# Nanobody design review: an SCP domain-containing protein from Saliceae

Target sequence: MKMSKIALAIISLVSLATVHHAHAQDSPQDFLNAHNAARASVGVGPMRWDDKVAAFARSYINGLRDGCRMVHSGGPYGENLAWGSPDLAGTGAVKMWVDERANYDYNSNSCVGGQCLHYTQVVWRNSVRLGCAKVRCNNGAGTLISCNYDPPGNYNDQRPFEFISSS

Starting nanobody, numbered sequentially like the target: QVQLVESGGGLVQAGGSLRLSCAASGITVNYYIMGWYRQAPGKERELVAGIQPGSSTTYYADSVKGRFTISRDNAKNTVYLQMNSLKPEDTAVYYCAAFDTSSRGKDYWGQGTQVTVSS

Predicted complex (target, then binder):
Amino acid sequence: MKMSKIALAIISLVSLATVHHAHAQDSPQDFLNAHNAARASVGVGPMRWDDKVAAFARSYINGLRDGCRMVHSGGPYGENLAWGSPDLAGTGAVKMWVDERANYDYNSNSCVGGQCLHYTQVVWRNSVRLGCAKVRCNNGAGTLISCNYDPPGNYNDQRPFEFISSS
Amino acid sequence: QVQLVESGGGLVQAGGSLRLSCAASGITVNYYIMGWYRQAPGKERELVAGIQPGSSTTYYADSVKGRFTISRDNAKNTVYLQMNSLKPEDTAVYYCAAFDTSSRGKDYWGQGTQVTVSS
Repeated sequence: MKMSKIALAIISLVSLATVHHAHAQDSPQDFLNAHNAARASVGVGPMRWDDKVAAFARSYINGLRDGCRMVHSGGPYGENLAWGSPDLAGTGAVKMWVDERANYDYNSNSCVGGQCLHYTQVVWRNSVRLGCAKVRCNNGAGTLISCNYDPPGNYNDQRPFEFISSS
Repeated sequence: QVQLVESGGGLVQAGGSLRLSCAASGITVNYYIMGWYRQAPGKERELVAGIQPGSSTTYYADSVKGRFTISRDNAKNTVYLQMNSLKPEDTAVYYCAAFDTSSRGKDYWGQGTQVTVSS
């Protein structure tokens, strides 16, 4: 009993697409696409991936595996951190940050009803280089994700983006 | 304005217990990494315990594991450190801290409360 070549190809393509989709949640392009979708929604230009920024994020977050503590690096970049258990997808972390847009009030340039600063960094117009890393912590303590932004965003009294003319 | 106010410190005999409280205003403790730090004279400030935002996941320094418990009461906007089986080396000023996980987010520290464990 043999499936046709077309049926075998369809089954193989579906299986490969399913596996590829699962793996595509944590790639540099997955992080980048999630950021740039949010930026496009507010008319901000895309970021590009930067291997130097990503290497910094990876080196730092690997050092956190034993405690699985969210601790900022104090480095030269803007830095968003996320944790999840037992795992957290890279695009899941970005979604958590972007969902904070519900708390951002553009007219007052403030957070209302909750945190918003992960979101404002994601959509920060002048941040143009992105580098992210994900680590599975030791002893089942969960997953840490760090994204770093160059130049940093979230400067006091500046908006993440500007509308040129709203009329 | 944000304020973290520690209380519950004092003098206690070795083997005894204390419960520290950190009452927060101006932030919601459940949205921050809340931590207890301590600093003994002549030593650097060290992490004692932490609790992650929105979860019950906790961290402890090896020196306090099994003796100290961090917890959070969201209704009171307060974080606690239950300290049992206290030892003289636990003597320090204990600080509550709130850490933001966002880019350039602000961290907050309390003024500290003294814990002294007599032998």

All structures here, and all gains, losses and ties in binding, are computed estimates rather than measurements.

## CDR3 and CDR2 around target H72 and W83

The first candidate was D100Q, in the binder's CDR3, and its predicted interaction with the target suffered badly relative to the reference (the best design so far, here the starting nanobody). D100 had hydrogen-bonded to target Q115 and, through its backbone, to target H72. The longer, uncharged glutamine gave no reliable model of the complex, so the site may depend on aspartate's length or charge.

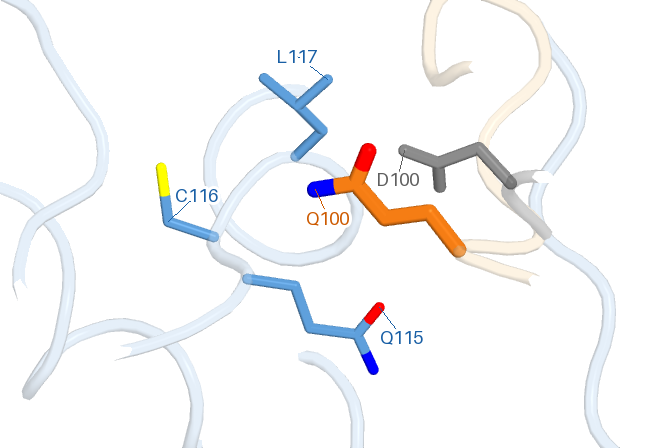
D100Q near target Q115, C116 and L117, with the old side chain in gray, the new one in orange and target residues in blue. Dashes in these pictures mark polar contacts in a single prediction; the text follows the consensus of the predictions, so the two can differ.

Swapped into the reference together, Y59L in CDR2 and S102L in CDR3 severely impaired predicted binding. Binder Y59 had rested against target R69, while S102 lay against target L117 and H118, its backbone hydrogen-bonded to H72 and H118. The double mutant could not be placed with confidence. Leucine may have been too bulky for the serine's site, but this candidate alone could not separate the mutations.

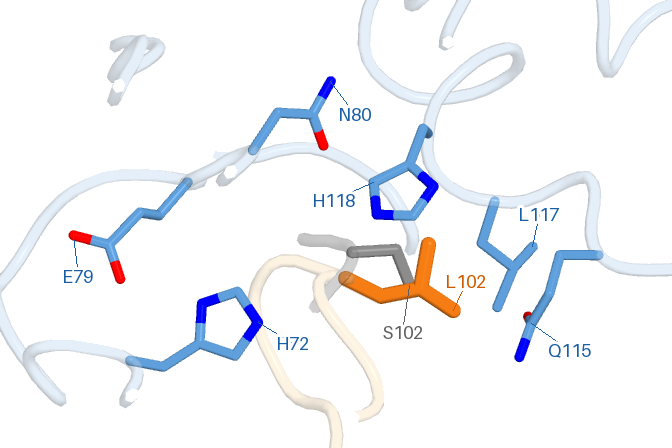
S102L among target H72, Q115, L117 and H118.

For P53A with Y59L, both in CDR2, the predicted outcome was a gain of affinity, and this became the reference. The binder shifted on the target. A53 gave up the proline's contact with target M70, and L59 lay against target W83, S85 and A141 instead of R69, a plausible home for a nonpolar side chain. Binder Q52 gained a hydrogen bond to the W83 backbone and Y31 reached target G113. In exchange, binder D100 lost its bond to Q115, R104 its bond to the G153 backbone, and T101 its contact with M70. Neither mutation could be credited alone, but leucine's acceptance here pointed to S102L as the earlier problem.

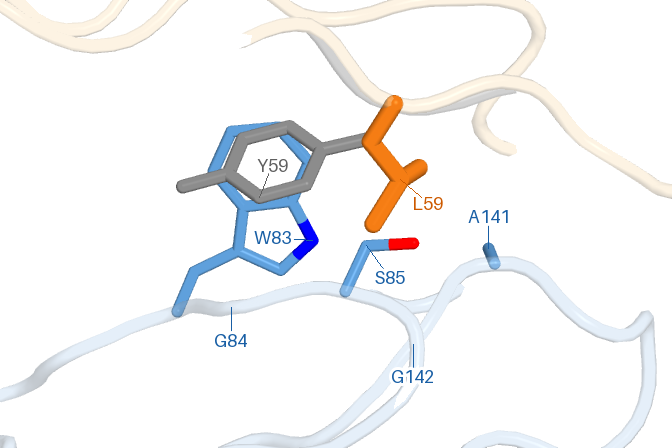
Y59L beside target W83, S85 and A141, with the old binder laid onto the new pose.

With L59T and the CDR3 mutation D107Y, predicted affinity fell. T59 kept the leucine's neighbors and added hydrogen bonds to target S85 and the A141 backbone. Y107 touched target V71, as the aspartate had, and binder framework residues L47 and A61 gained contacts with target N139. These additions did not explain the loss, which could have come from either mutation.

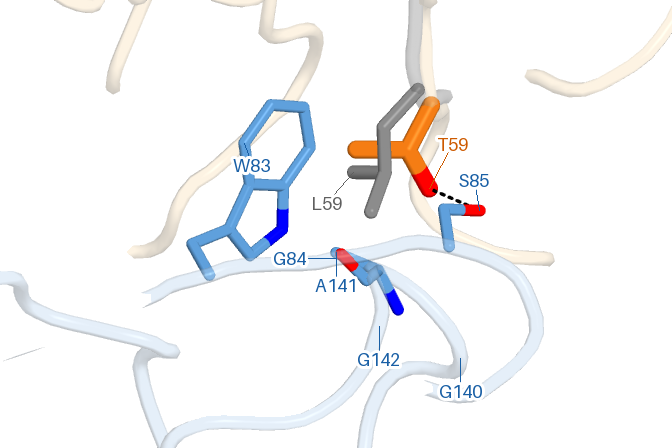
L59T beside target W83, S85 and A141.

L59R likely left complex formation about as favorable as before, so leucine stayed. The arginine kept the contact with target W83 and traded S85 and A141 for C68, hydrogen-bonding to its backbone. Binder Y31 also gained contact with target Q115, and T101 with M70. Arginine's long hydrocarbon stem may have stood in for leucine against the tryptophan.

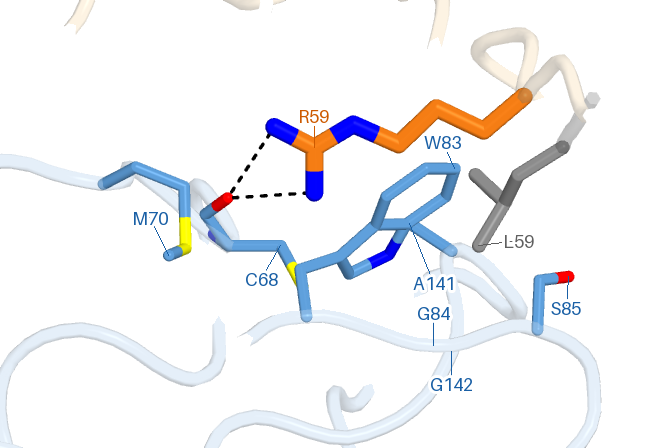
L59R with target C68, W83, S85 and A141.

## The loops facing target H72, Q115 and Y155

The modelled interaction between the target and the G105S variant suffered heavily. This CDR3 glycine had only grazed target H72, yet serine left the complex without a dependable pose. Glycine permits tight turns and takes little room, and either property may have mattered to the loop.

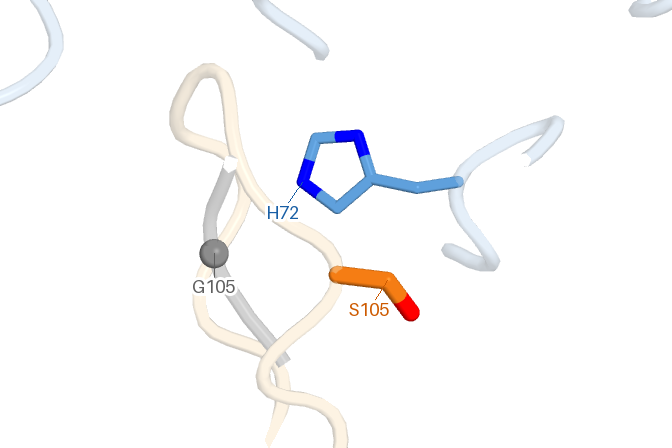
G105S next to target H72.

Introduced into the reference, the neighboring R104Y mutation greatly weakened predicted binding. Binder R104 had lain along target N154 and Y155 and hydrogen-bonded to the N154 backbone. No trustworthy complex emerged with tyrosine, whose rigid ring presumably could not copy a flexible chain ending in hydrogen-bond donors.

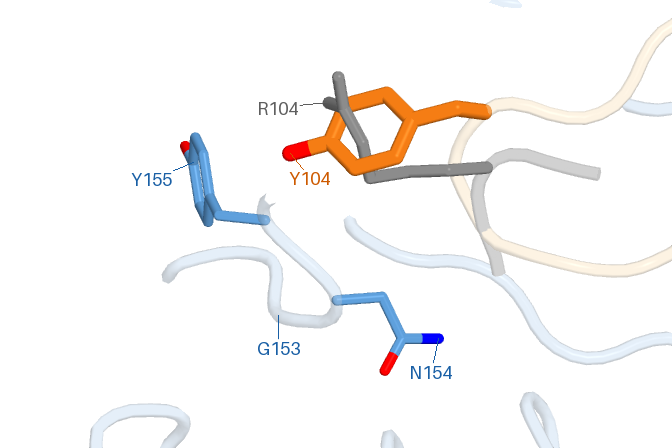
R104Y beside target G153, N154 and Y155.

For Y31F in CDR1 combined with D100I, the prediction was a large loss of affinity. Binder Y31 had covered target G113 and G114, with a backbone hydrogen bond to Q115, and the D100 backbone had bonded to target H72. The pair removed a hydroxyl and a carboxylate, and the binder's placement became uncertain. The D100Q result made position 100 the likelier cause, though Y31F was never tested alone.

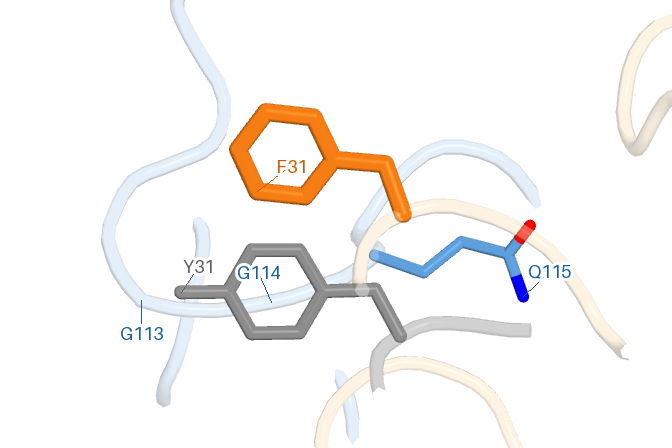
Y31F beside target G113, G114 and Q115.

With S102T, the binder's computed affinity dropped. Threonine preserved the serine's backbone hydrogen bonds to target H72 and H118 and its contacts with L117 and H118, but adjacent binder S103 lost touch with target G78. An extra methyl group may have been enough to nudge the loop, consistent with the tight site suggested by S102L.

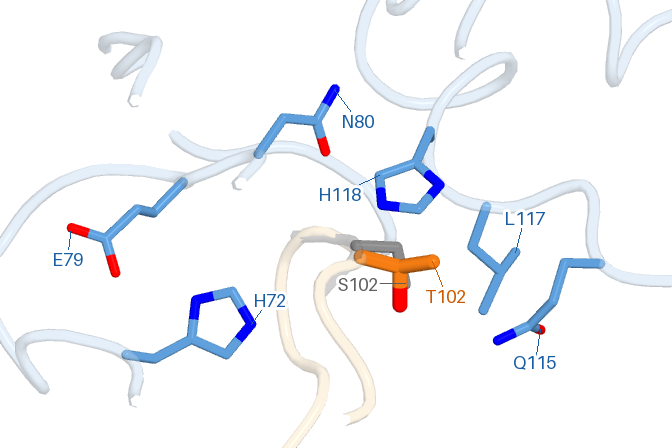
S102T among target H72, L117 and H118.

## Around target M70 and W83

F99N, in CDR3, likely favored complex formation and was carried into the reference. Phenylalanine had simply leaned on target M70. Asparagine kept that contact and added a hydrogen bond to the M70 backbone. The gain suggested that a small polar group able to pair with the main chain suited this spot better than an aromatic ring.

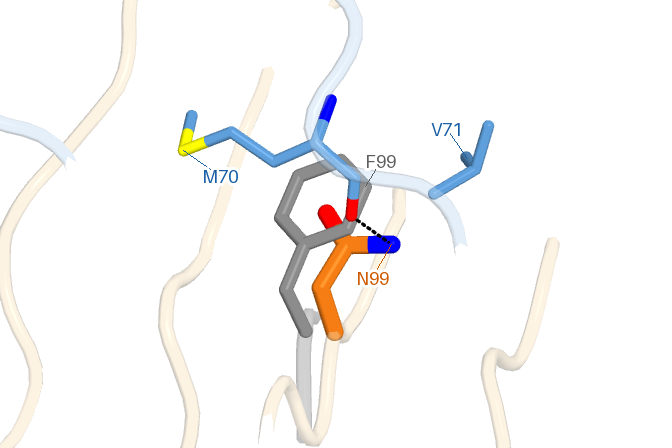
F99N beside target M70 and V71.

The predicted interaction between the target and the Q52M, D100S double variant deteriorated sharply. Binder Q52 had lain against target W83 and hydrogen-bonded to its backbone, whereas methionine, lacking the amide, only brushed W83 and M96. S100 lost the backbone bond to target H72 and had just glancing contacts with H72, Q115 and H118. Binder I33 also left target M70, and K65 lost its bond to the G140 backbone. With polar anchors gone in both loops, the blame could not be divided.

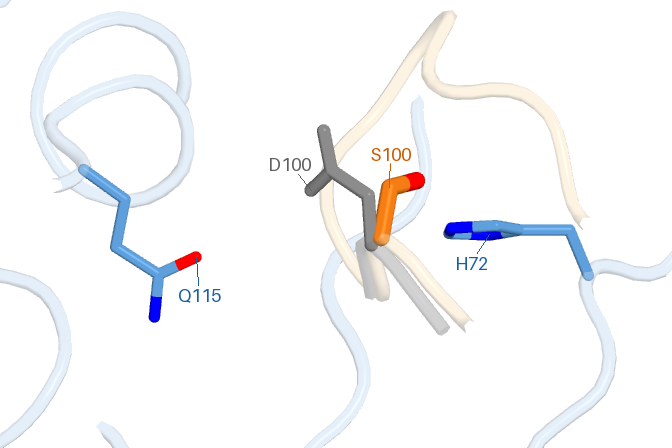
D100S near target H72 and Q115.

Placed in the reference, N99Y strongly impaired modelled binding. Tyrosine still touched target M70 but lost the hydrogen bond to its backbone. Farther away, binder L47 and K65 lost their bonds to the backbones of target G67 and G140. Both aromatic residues at position 99 had now trailed asparagine, suggesting that a polar group had to sit at the right distance to help.

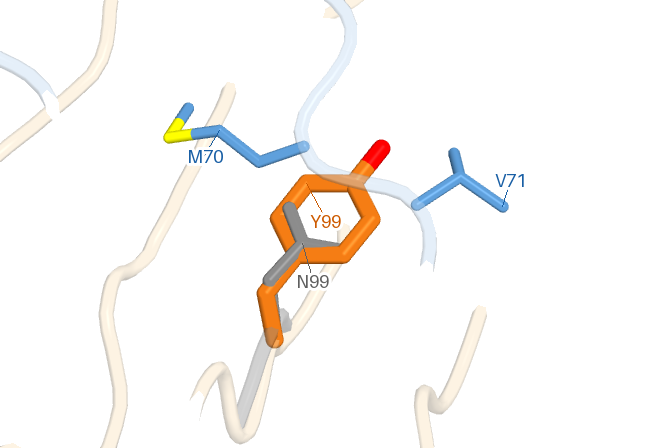
N99Y beside target M70 and V71.

For T58G in CDR2, the predicted result was higher affinity, and the mutation joined the reference. Neither threonine nor glycine had a lasting contact with the target, and the differences appeared in the binder's framework. E46 gained a hydrogen bond to target N139 and L47 a contact with A141, although K65 lost its bond to the G140 backbone and E44 came near the like-charged target D66. A more flexible backbone may have let the framework settle differently, but any benefit appeared indirect.

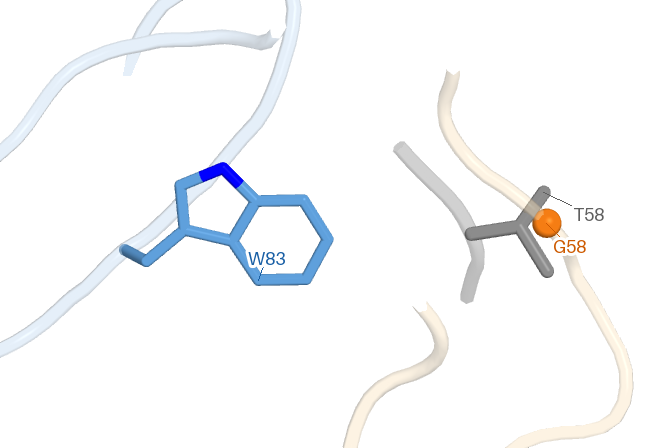
T58G with target W83.

## CDR3 along the target's G78–L81 strand

With T101A, predicted affinity fell steeply. The hydroxyl of binder T101 had hydrogen-bonded to target H118 and the L81 backbone. Alanine retained the main-chain bonds to both residues and the contact with L81, but could not replace the hydroxyl. Binder I33 and L47 also lost contact with target M70, and L47 with A141, while the D100 backbone gained a bond to H118. The threonine side chain seemed to fix the loop in a way its backbone alone could not.

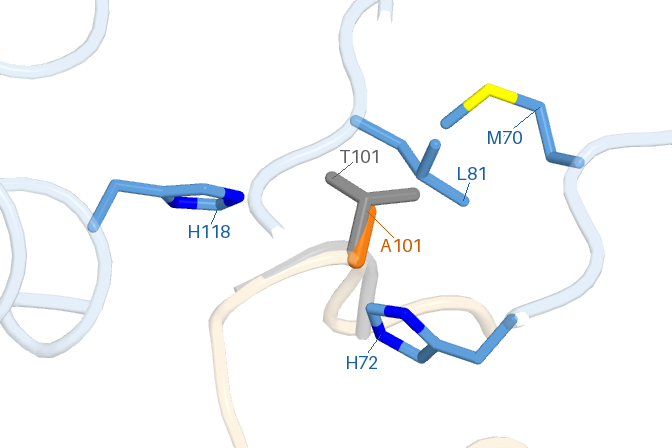
T101A among target M70, H72, L81 and H118.

D100S, this time alone, likely disfavored complex formation by a wide margin. The backbone hydrogen bond at binder position 100 moved from target H72 to H118. Binder S103 lost its bond to target N80, E46 its bond to N139, and L47 its contact with A141, while L59 gained contact with G84. Since aspartate bonded only through its backbone in this reference, its side chain may have served to shape CDR3. D100S could also have accounted for the earlier double mutant's loss, leaving the effect of Q52M unresolved.

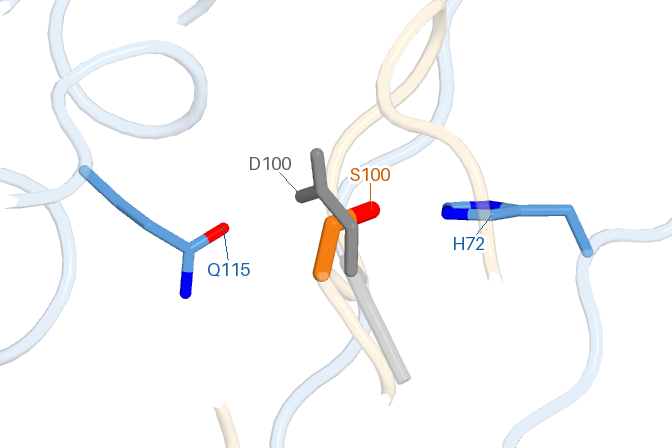
D100S on its own, near target H72 and Q115.

The computed interaction between the target and the L59W, S103T variant was essentially unaffected, and the reference stood. Binder W59 kept target W83 and S85 and added G84. T103 preserved the serine's hydrogen bonds to target E79, N80, Q121 and N154, while its close packing moved from E79 to N154. Retaining a short hydroxyl-bearing side chain probably kept the network intact, though opposing effects of the mutations could not be excluded.

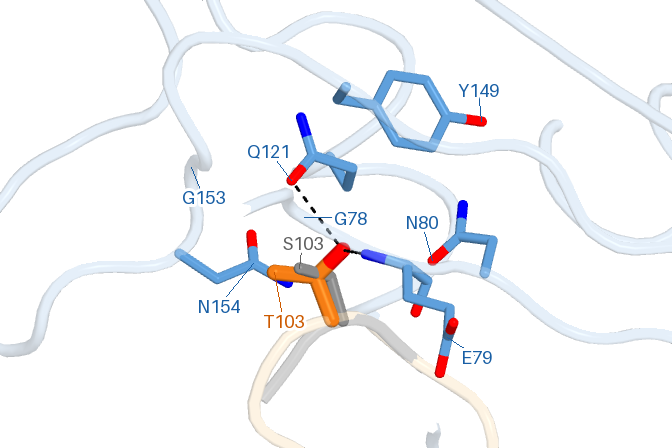
S103T among target G78, E79, N80, Q121 and N154.

Swapped in together, S103N and G105Y markedly reduced predicted binding. Binder N103 hydrogen-bonded to target Q121, N154 and the G153 backbone but gave up the bonds to E79 and N80 in the strand. Y105 lay against target H72 and bonded to the Y77 backbone. Elsewhere, binder R104 lost its packing against N154, and E46 and L47 lost their contacts with N139 and A141, respectively. The larger side chains may have pushed CDR3 off the strand, although G105S suggested that replacing the glycine could have been enough.

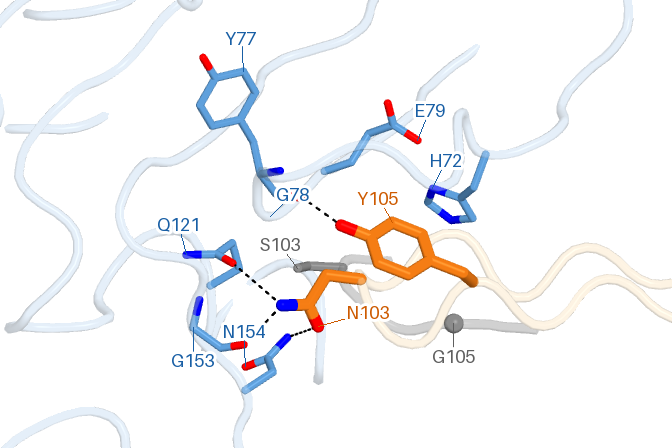
S103N and G105Y with target H72, Y77, E79, Q121 and N154.

## The binder face against target W83 and R69

For G50I in CDR2, the forecast was a large loss of affinity. Glycine had scarcely reached target W83, whereas isoleucine sat directly against it. Binder L59 gained contact with target A141 and T101 with M70, but I33 lost W83, and framework Y37 lost both its contact with R69 and its hydrogen bond to the M70 backbone. The added bulk may have wedged the surrounding surfaces apart.

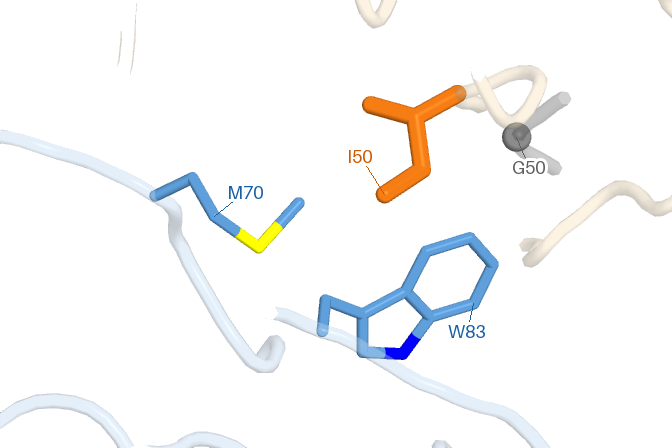
G50I beside target M70 and W83.

## What this target wants from a binder

The best design carried P53A, T58G, Y59L and F99N. It had a confidently modelled interface and was predicted to bind far better than the starting nanobody.

Final sequence: QVQLVESGGGLVQAGGSLRLSCAASGITVNYYIMGWYRQAPGKERELVAGIQAGSSTGLYADSVKGRFTISRDNAKNTVYLQMNSLKPEDTAVYYCAANDTSSRGKDYWGQGTQVTVSS

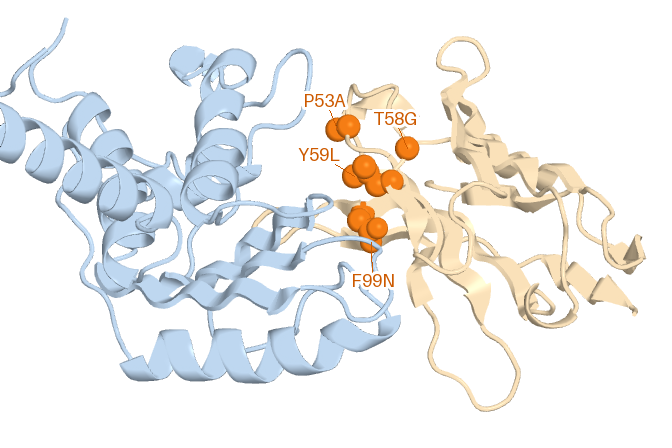
The whole final complex, with the target in pale blue, the binder in pale orange and the side chains that differ from the start as orange spheres.

The predictions favored a compact, polar CDR3 bonded to the target's E79–L81 strand and to H72, H118 and Q121. On the binder, that meant aspartate at 100, threonine's hydroxyl at 101, serine at 102, serine or possibly threonine at 103, and glycine at 105. Arginine suited position 104 against target N154 and Y155, and asparagine suited position 99 beside the M70 backbone.

Around target W83, the models favored glycine at binder 50 and 58, and A53 together with L59. Position 59 was comparatively tolerant, accepting arginine and, alongside S103T, tryptophan. Binder Q52 bonded to the W83 backbone and framework residues Y37, E44, E46, L47 and D62 met the target's D66–M70 and N139–A141 segments, though their individual importance was not established.

The predictions argued against replacing D100, enlarging positions 50, 102 or 105, removing the hydroxyl at 101, and putting aromatic rings at 99 or 104. New contacts at a mutated site were a poor guide to predicted affinity when the surrounding interface gave way.